A designed minibinder against zeta toxin

A phenylalanine lies at the heart of this site on zeta toxin from Eubacteriales, on a β-strand whose backbone is open to pairing, with helices close alongside. The structures and binding effects described here were all computed, and experiments might show something different.

Target sequence: MEKAKGEGYFIKGVFVLTSNPEINVARIKSRVAGGGHDVEKNKIISRYWKSLNNINTLLNICDILHVYDNSGDKPVRIIRKHKDELSIFPNGLWDEQRIFHIMNGEIGQP

Starting binder sequence: SEELIKYLAKKPDVSEDDLLELALALQDELGHNGLAMFVRDKKTGERFLVTSRYDDGPDDNLVLDVYDSNGNLVKIIAIDDDGNVYVEEFPPQ

Co-folded model of the target and the binder:
Amino acid sequence: MEKAKGEGYFIKGVFVLTSNPEINVARIKSRVAGGGHDVEKNKIISRYWKSLNNINTLLNICDILHVYDNSGDKPVRIIRKHKDELSIFPNGLWDEQRIFHIMNGEIGQP
Amino acid sequence: SEELIKYLAKKPDVSEDDLLELALALQDELGHNGLAMFVRDKKTGERFLVTSRYDDGPDDNLVLDVYDSNGNLVKIIAIDDDGNVYVEEFPPQ
């Protein structure tokens, strides 16, 4: 169980996000046009912010964690945790301040 | 991604690149941000692969599917917005 993690488990995780929830909306819309499952826009947006708010928990429970942004053609790493070693990788979509905000759970939501 | 889950669950050590491939596949299939984890019980050496999704319930809970090293779904963990945890194990009993 996630709450008991770290006490008897080794946990390695990868989390993939996008730079804003509208990208997720557009991707689901494209998938539905191709015959995929539809999801309400407000749920897509809610899920986006919930997932970002969980990053702080992931950082605490995982021994190794990589966070990637997949807004573009290729995934780009923005956060790397390796045991006690924590690194960030700012870029044009994710500046240092924005990365620190998601790591600290300081995500604004509507 | 079921095929990828079964393949990766059987690997003795799942790499970060393997987990990235799975997380990307989940994001592509489900349209939400994707999480994949590899978990090893330090005591027994038992290995698990964990993937995330959201349920269709009124609360839209985060759901973690837990697969054993044979690729079988052995546990589902639902987490609500308050942090309450609900566990279903397979096979039941």
């Amino acid at each position: 169980m996630e709450k008991a993690k770290g006490e008897g488990y080794f946990i390695k995780g990868v989390f993939v996000l996008t730079s804003n929830p509208e990208i997720n909306v557009a991707r689901i819309k494209s998938r539905v046009a191709g015959g995929g499952h539809d999801v309400e826009k407000n749920k897509i947006i809610s899920r986006y912010w919930k997932s970002l708010n969980n990053i702080n928990t992931l950082l605490n429970i995982c021994d190794i964690l990589h966070v990637y942004d997949n807004s573009g053609d290729k995934p780009v790493r923005i956060i790397r945790k390796h045991k006690d070693e924590l690194s960030i990788f700012p870029n044009g979509l994710w500046d240092e301040q924005r990365i620190f905000h998601i790591m600290n759970g300081e995500i604004g939501q509507p | 991604s079921e095929e990828l889950i079964k393949y990766l669950a059987k690997k003795p050590d799942v790499s970060e690149d393997d987990l990235l491939e799975l997380a990307l596949a989940l994001q592509d299939e489900l349209g939400h941000n994707g999480l994949a984890m590899f978990v090893r019980d330090k005591k027994t050496g038992e290995r698990f692969l964990v993937t995330s999704r959201y349920d269709d319930g009124p609360d839209d809970n985060l759901v973690l599917d837990v697969y054993d090293s044979n690729g079988n779904l052995v546990k589902i963990i639902a987490i609500d917005d308050d942090g309450n945890v609900y566990v279903e194990e397979f096979p039941p009993q």

In the starting complex, the binder's first strand, Gly34 to Asp41, paired with the target strand running from Tyr9 through Phe15 to Leu17. The binder's second helix covered target Val14, Val16, Tyr68 and Pro75, while its loops reached target Arg47 and Lys50. Every mutant was made from the best design so far, called the reference, and compared with it. Mutations always refer to the binder.

1. Per the model, Leu30Ile + Asp41Glu probably left recognition of the target intact. Ile30, in the second helix, only grazed target Ile28 and Arg31, as the leucine had, and the longer acid at strand position 41 still lay against target Tyr9. Small contact shifts elsewhere brought no net benefit, and the starting design remained the reference.

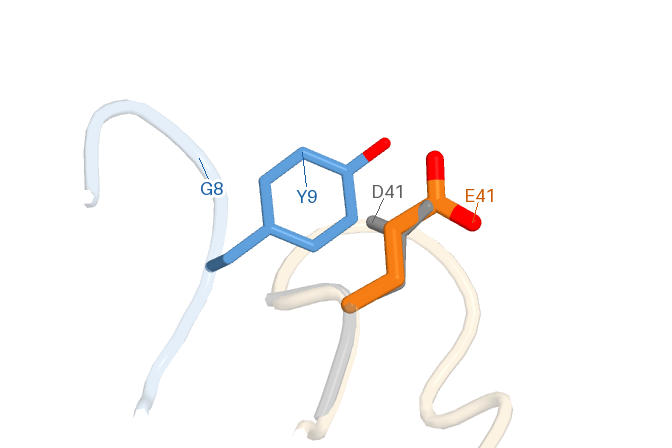
Asp41Glu beside target Gly8 and Tyr9, with the old side chain in gray, the new one in orange and target residues in blue. Only one of the repeated predictions is pictured each time, with dashes for its possible hydrogen bonds; the description keeps to bonds found in a majority of the models.

2. The predicted outcome of Asn33Ile + Ala36Leu was no change in engagement. Asn33, just before the pairing strand, had nestled among target Phe15, Leu17 and Tyr48, hydrogen bonding to Asn24, Ser51 and the Thr18 backbone. Isoleucine gave up those bonds but kept the nonpolar contacts and also touched target Ser51 and Leu52, which may have compensated. Leu36 preserved the backbone bond to target Val14.

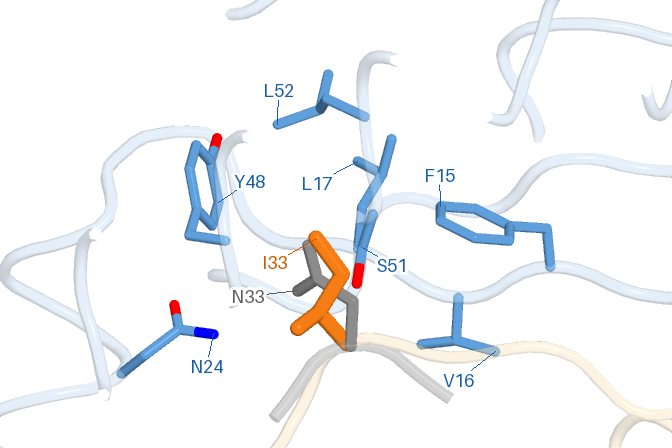
Asn33Ile among target Phe15, Leu17, Asn24, Tyr48, Ser51 and Leu52.

3. Val39Ile + Arg40Gln was predicted to be affinity-neutral. Ile39 covered target Tyr9 and Ile11 as valine had, and Gln40 kept the backbone hydrogen bond to target Phe10. Strand pairing uses main-chain atoms, which probably explains why the arginine was dispensable.

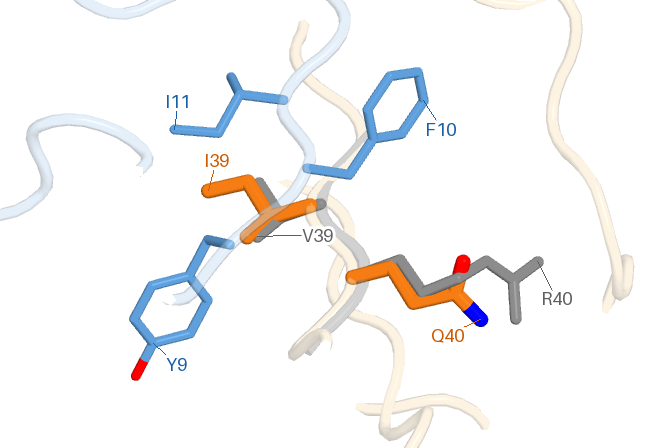
Val39Ile and Arg40Gln opposite target Tyr9, Phe10 and Ile11.

4. Judged against the reference, Gln27Glu + Asp28Lys had a modelled hold that was neither firmer nor looser. In the second helix, Glu27 retained the hydrogen bond to target Asn70, touched Val16 and added a salt bridge to target Arg27. Position 28 stayed at the fringe of target Arg31. The new ion pair may have gained little over the cost of shedding water.

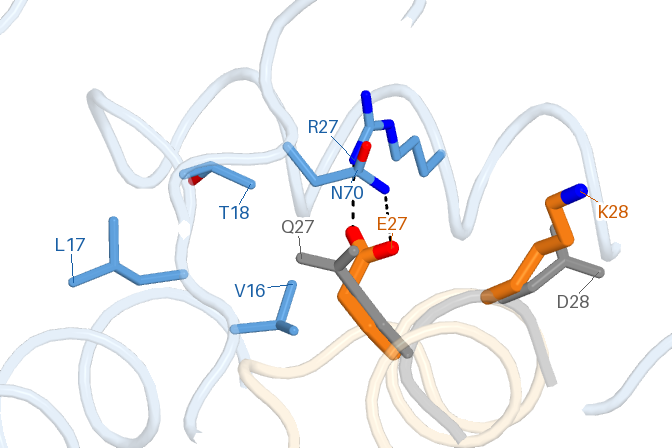
Gln27Glu and Asp28Lys near target Val16, Arg27 and Asn70.

5. His32Asp + Gly34Ala probably enhanced recognition, according to the model. Loop residue His32 had only brushed target Asn24 and Arg47, whereas the aspartate formed a salt bridge with Arg47. Ala34 kept the backbone pairing with target Val16, and binder Gln27 now touched that valine too. Charge complementarity is a plausible cause, but alanine may also have steadied the strand by replacing a flexible glycine, and the effects could not be separated. This mutant became the reference.

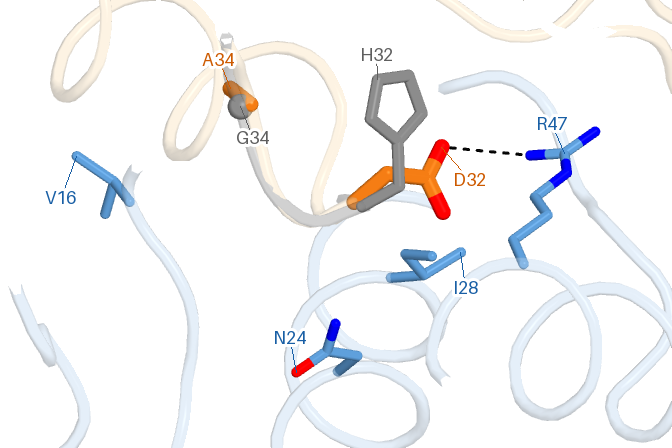
His32Asp and Gly34Ala with target Val16, Asn24, Ile28 and Arg47.

6. For Arg40Met + Lys42Val, the computed outcome was unchanged engagement. The backbone bonds from position 40 to target Phe10 and from position 42 to target Gly8 both survived. Val42, in the loop after the strand, still touched target Gly8 and Tyr9 but fell short of the Phe10 ring, at no apparent cost.

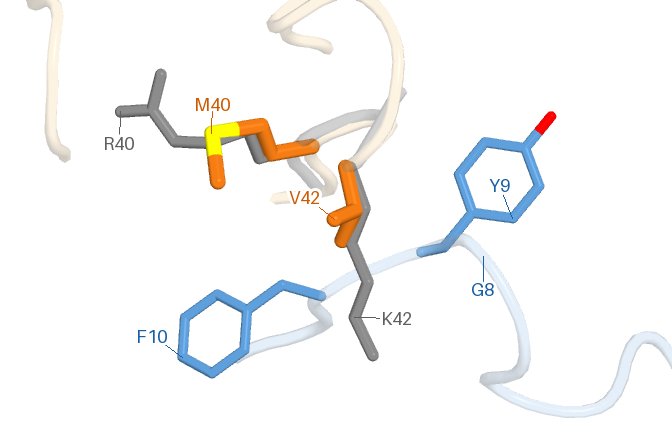
Arg40Met and Lys42Val beside target Gly8, Tyr9 and Phe10.

7. Asp41Asn + Tyr54Phe came out as affinity-neutral in the prediction. Asn41 rested on target Tyr9, so that contact did not seem to need a charge. On the second strand, Phe54 kept the tyrosine's contact with target Arg47 and also met Lys50, suggesting that the hydroxyl contributed little.

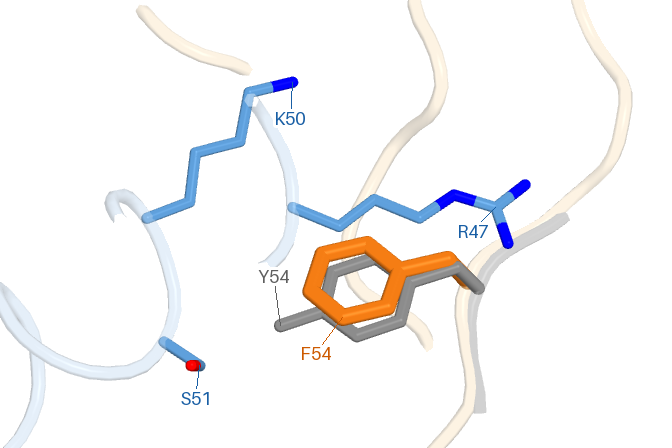
Tyr54Phe with target Arg47, Lys50 and Ser51.

8. With Leu19Ile + Phe38Met, the predicted grip matched that of the reference. Helix residue Ile19 still contacted target Lys12 and Val14. Met38 maintained the backbone bond to target Lys12 but lost the side-chain contact the ring had made, and binder Asp13 lost its salt bridge to the same lysine. These contacts were apparently expendable here.

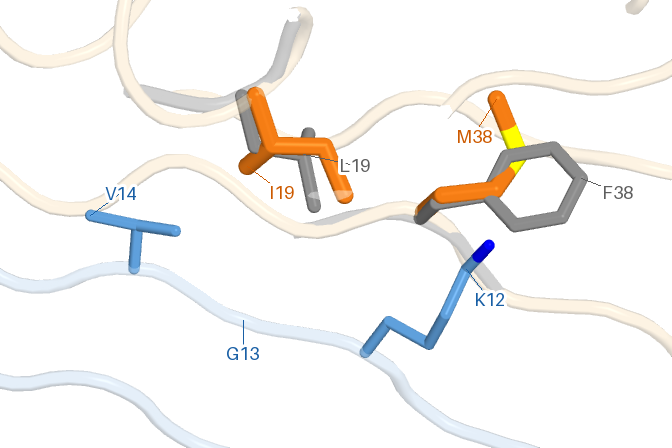
Leu19Ile and Phe38Met around target Lys12, Gly13 and Val14.

9. The model suggested that Tyr7Lys + Lys10Arg left recognition as it was. Both positions lay in the first helix and had no lasting contact with the target before or after, consistent with the lack of effect.

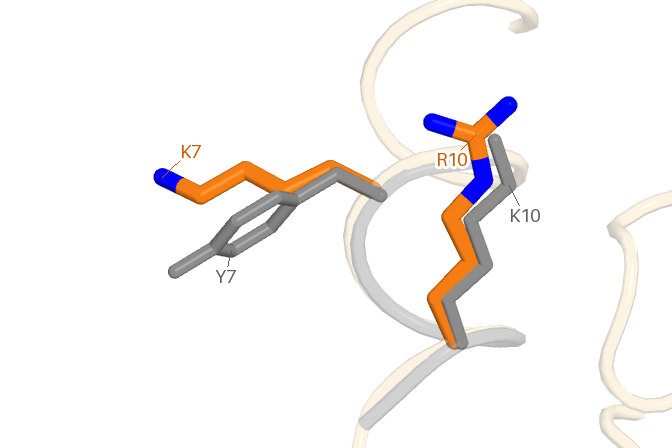
Tyr7Lys and Lys10Arg, with no target residue close enough to be drawn.

10. The outcome of Asn33His + Leu64Ala was a predicted loss of engagement. His33 reproduced the asparagine's hydrogen bonds and nonpolar contacts and also reached target Ser51 and Leu52 with its ring. Leu64, on the third strand, had only skimmed target Glu2 and Lys5, and alanine lost even that. These contacts did not readily explain the decline. The ring may have been a tight fit, or removing the leucine may have weakened the binder's own fold.

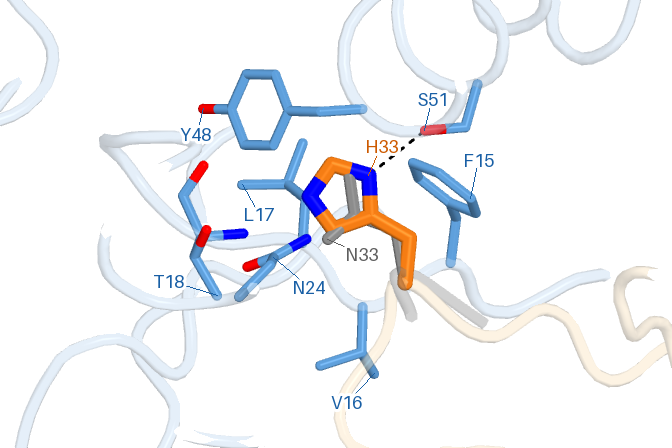
Asn33His among target Phe15, Leu17, Thr18, Asn24, Tyr48 and Ser51.

11. Leu30Trp + Asn33Met was classed as affinity-reducing in the prediction. Position 30 lost a backbone hydrogen bond to target Arg31, and the indole found little to rest on. Met33 touched the same target residues as isoleucine had, likewise without hydrogen bonds. Since isoleucine had been tolerated, the missing polar bonds alone seem an insufficient explanation; methionine's length or the tryptophan could have been responsible.

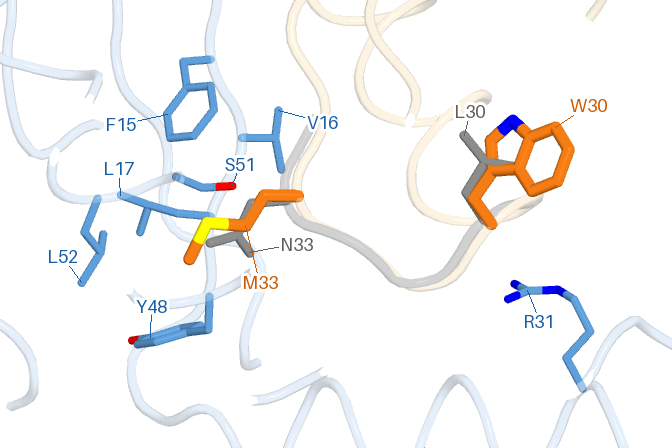
Leu30Trp and Asn33Met with target Phe15, Leu17, Arg31, Tyr48, Ser51 and Leu52.

12. Set beside the reference, Pro12Gly + Val39Ile was expected to hold the target about equally well. Loop position 12 made no stable contact in either form. Ile39 again lay over target Tyr9 and Ile11, where the extra carbon seemed to be accommodated without reward.

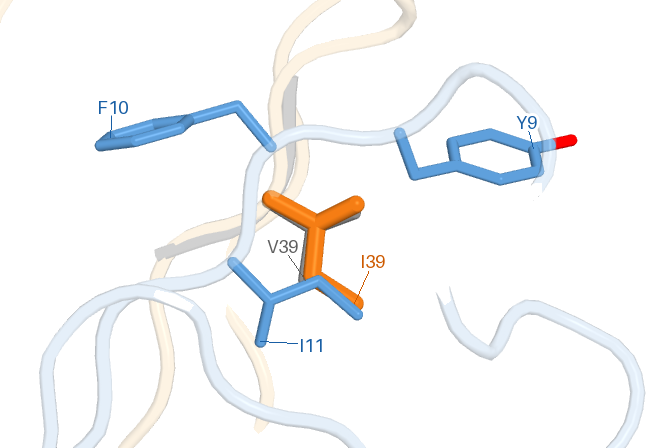
Val39Ile against target Tyr9, Phe10 and Ile11.

13. Per the model, Leu24Ile + Gly31Gln probably impaired recognition. Leu24 had spanned target Val16, Asn70 and Pro75 from the second helix, but isoleucine reached only the proline. Gln31 added contacts with target Arg27, Ile28 and Arg31, yet replaced a glycine just past the helix end, where unusual backbone angles are often needed. Poorer helix packing, a strained turn or both might account for the result.

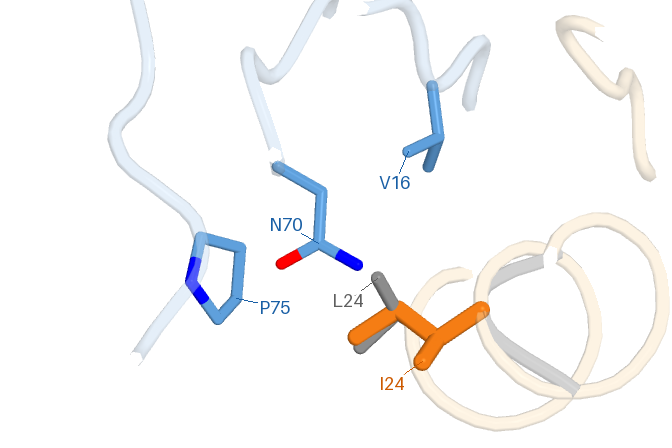
Leu24Ile facing target Val16, Asn70 and Pro75.

14. Glu16Lys + Phe38Ile produced no change in predicted engagement. Glu16, early in the second helix, had formed a salt bridge with target Lys12 and touched Ile64 and His66. Lysine kept the His66 contact and hydrogen bonded to target Tyr68, though it came close to the like charge of target Arg77. Ile38 retained both backbone and side-chain contacts with target Lys12. Binder Asp13 also lost its bridge to that lysine, again suggesting that these ion pairs mattered little.

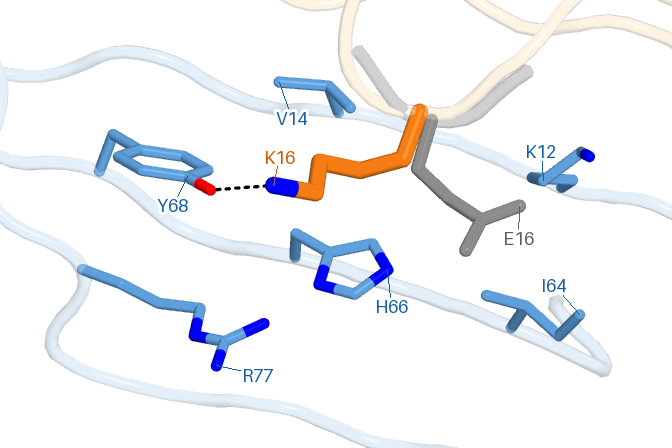
Glu16Lys near target Lys12, Ile64, His66, Tyr68 and Arg77.

15. Asp56Gly + Ile76Glu was predicted to be affinity-enhancing. Loop residue Asp56 had made only glancing contact with target His37, Lys43 and Arg47, and glycine remained marginally near the latter pair. Position 76, on the fourth strand, stayed clear of the target. The contacts did not explain the gain. Glycine might have let the loop settle more comfortably, or glutamate might have suited the binder's surface better. This mutant became the reference.

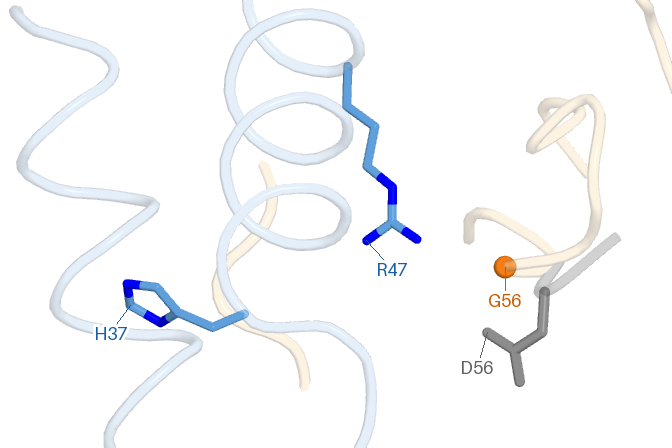
Asp56Gly near target His37 and Arg47.

16. Compared with the new reference, Tyr54Phe + Ala78Glu had a computed hold of much the same strength. Phe54 once more added target Lys50 to its contact with Arg47, while position 78, on the fourth strand, did not engage the target as either residue. The tyrosine hydroxyl again appeared optional.

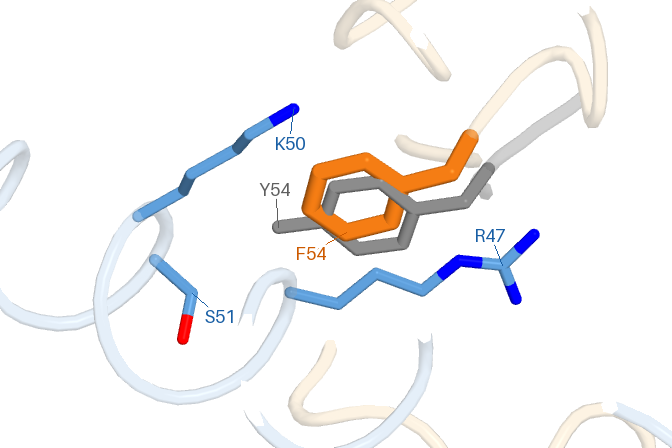
Tyr54Phe alongside target Arg47, Lys50 and Ser51.

17. Asn33Phe + Tyr54Asp probably weakened recognition in the model. Phe33 touched target Phe15, Arg47 and Ser51, but lost Leu17, Tyr48 and all the asparagine's hydrogen bonds, as though the ring could not seat properly. Asp54 gained a salt bridge to target Arg47, which was not enough to rescue the mutant. Losing the aromatic ring at 54 may itself have contributed.

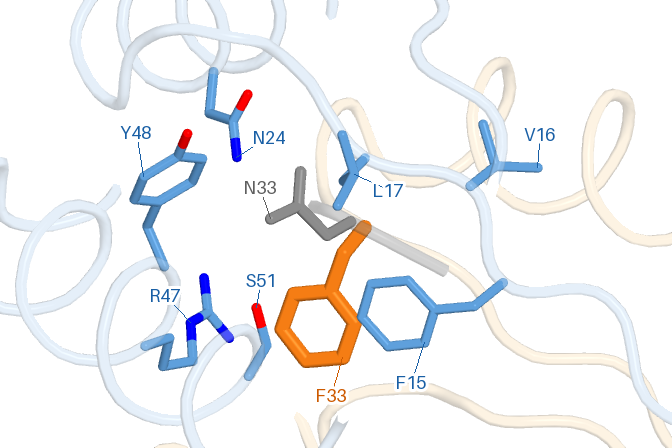
Asn33Phe with target Phe15, Leu17, Arg47, Tyr48 and Ser51.

18. The computed outcome of Asn33Arg + Val39Ala was a loss of engagement. Arg33 made no persistent target contact, plausibly because a long cation was ill suited to a partly nonpolar pocket near target Arg47. Ala39 scarcely reached target Tyr9 and Ile11, which valine had covered. Contacts thus thinned at both ends of the pairing strand, and either loss could have mattered.

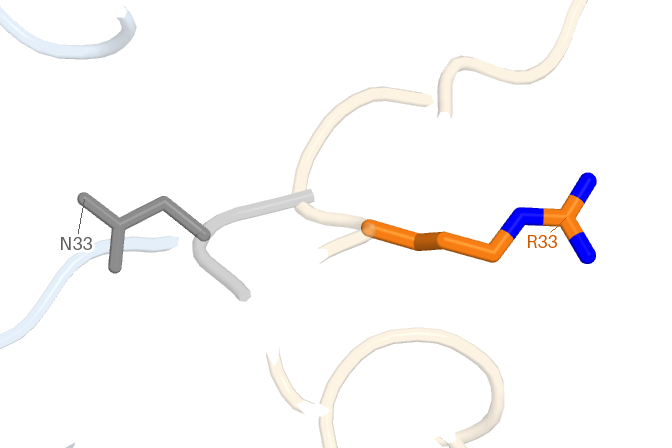
Asn33Arg, with the old binder laid onto the new pose and no target residue close enough to be drawn.

19. Asn33Tyr + Lys42Leu was predicted to be strongly affinity-reducing. Tyr33 contacted target Phe15, Leu17, Asn24, Arg47, Tyr48 and Ser51, but of the original hydrogen bonds it kept only that to Asn24. Leu42 preserved the lysine's contacts with target Gly8, Tyr9 and Phe10. Because valine had also been tolerated at 42, an oversized ring at 33 is the likelier cause, though it was not tested alone.

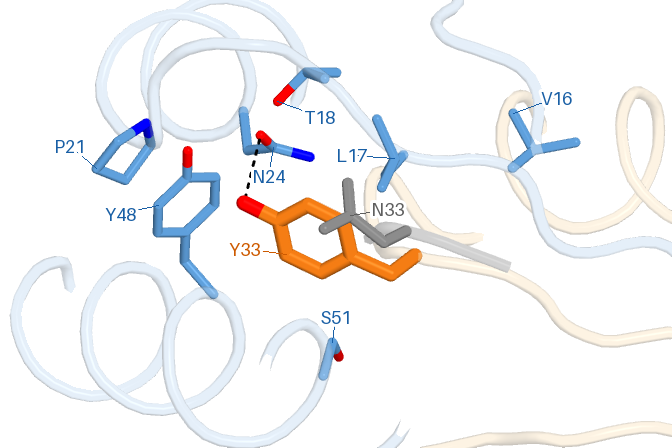
Asn33Tyr among target Leu17, Thr18, Pro21, Asn24, Tyr48 and Ser51.

The best design overall was mutant 15, carrying His32Asp + Gly34Ala + Asp56Gly + Ile76Glu. It was predicted to bind far better than the starting design, and its interface was modelled with confidence.

Final binder sequence: SEELIKYLAKKPDVSEDDLLELALALQDELGDNALAMFVRDKKTGERFLVTSRYDGGPDDNLVLDVYDSNGNLVKEIAIDDDGNVYVEEFPPQ

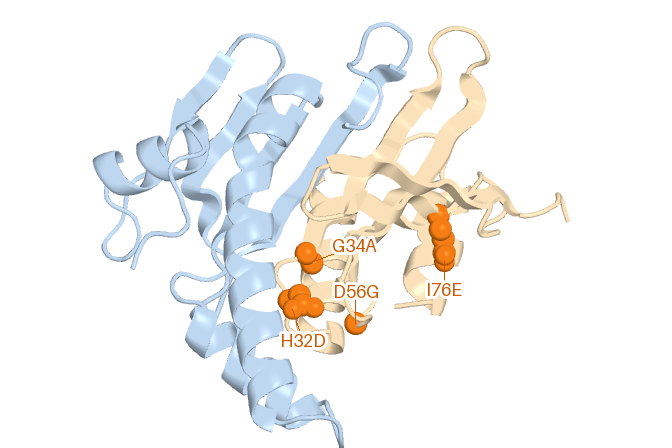
The final complex, with the target in pale blue, the binder in pale orange and side chains that differ from the start as orange spheres.

The predictions favor a binder that extends the target's sheet, with binder positions 34, 36, 38, 40 and 42 bonding through their backbones to target Val16, Val14, Lys12, Phe10 and Gly8. Side chains could vary at most of these positions. Between them, the favored designs kept Leu35 against target Phe15 and Leu58, and valine or isoleucine at 39 over target Tyr9 and Ile11. On the helix, they kept nonpolar residues at 19, 20, 23 and 24 over the patch formed by target Val14, Val16, Tyr68 and Pro75.

At binder position 33, the predictions favor a compact residue: asparagine with its hydrogen bonds, or possibly isoleucine. Every mutant with histidine, methionine, phenylalanine, arginine or tyrosine there fared worse, although each carried a second mutation. Around target Arg47, the preferred arrangement had acids at binder positions 32 and 60 and an aromatic ring at 54, together with Ala34, Gly56 and Glu76, whose individual contributions remain unresolved. The predictions argue against bulk at 33 and, more tentatively, against trimming 39 or 64, placing tryptophan at 30, or replacing Leu24 and Gly31. An added salt bridge alone was no guarantee of better predicted binding.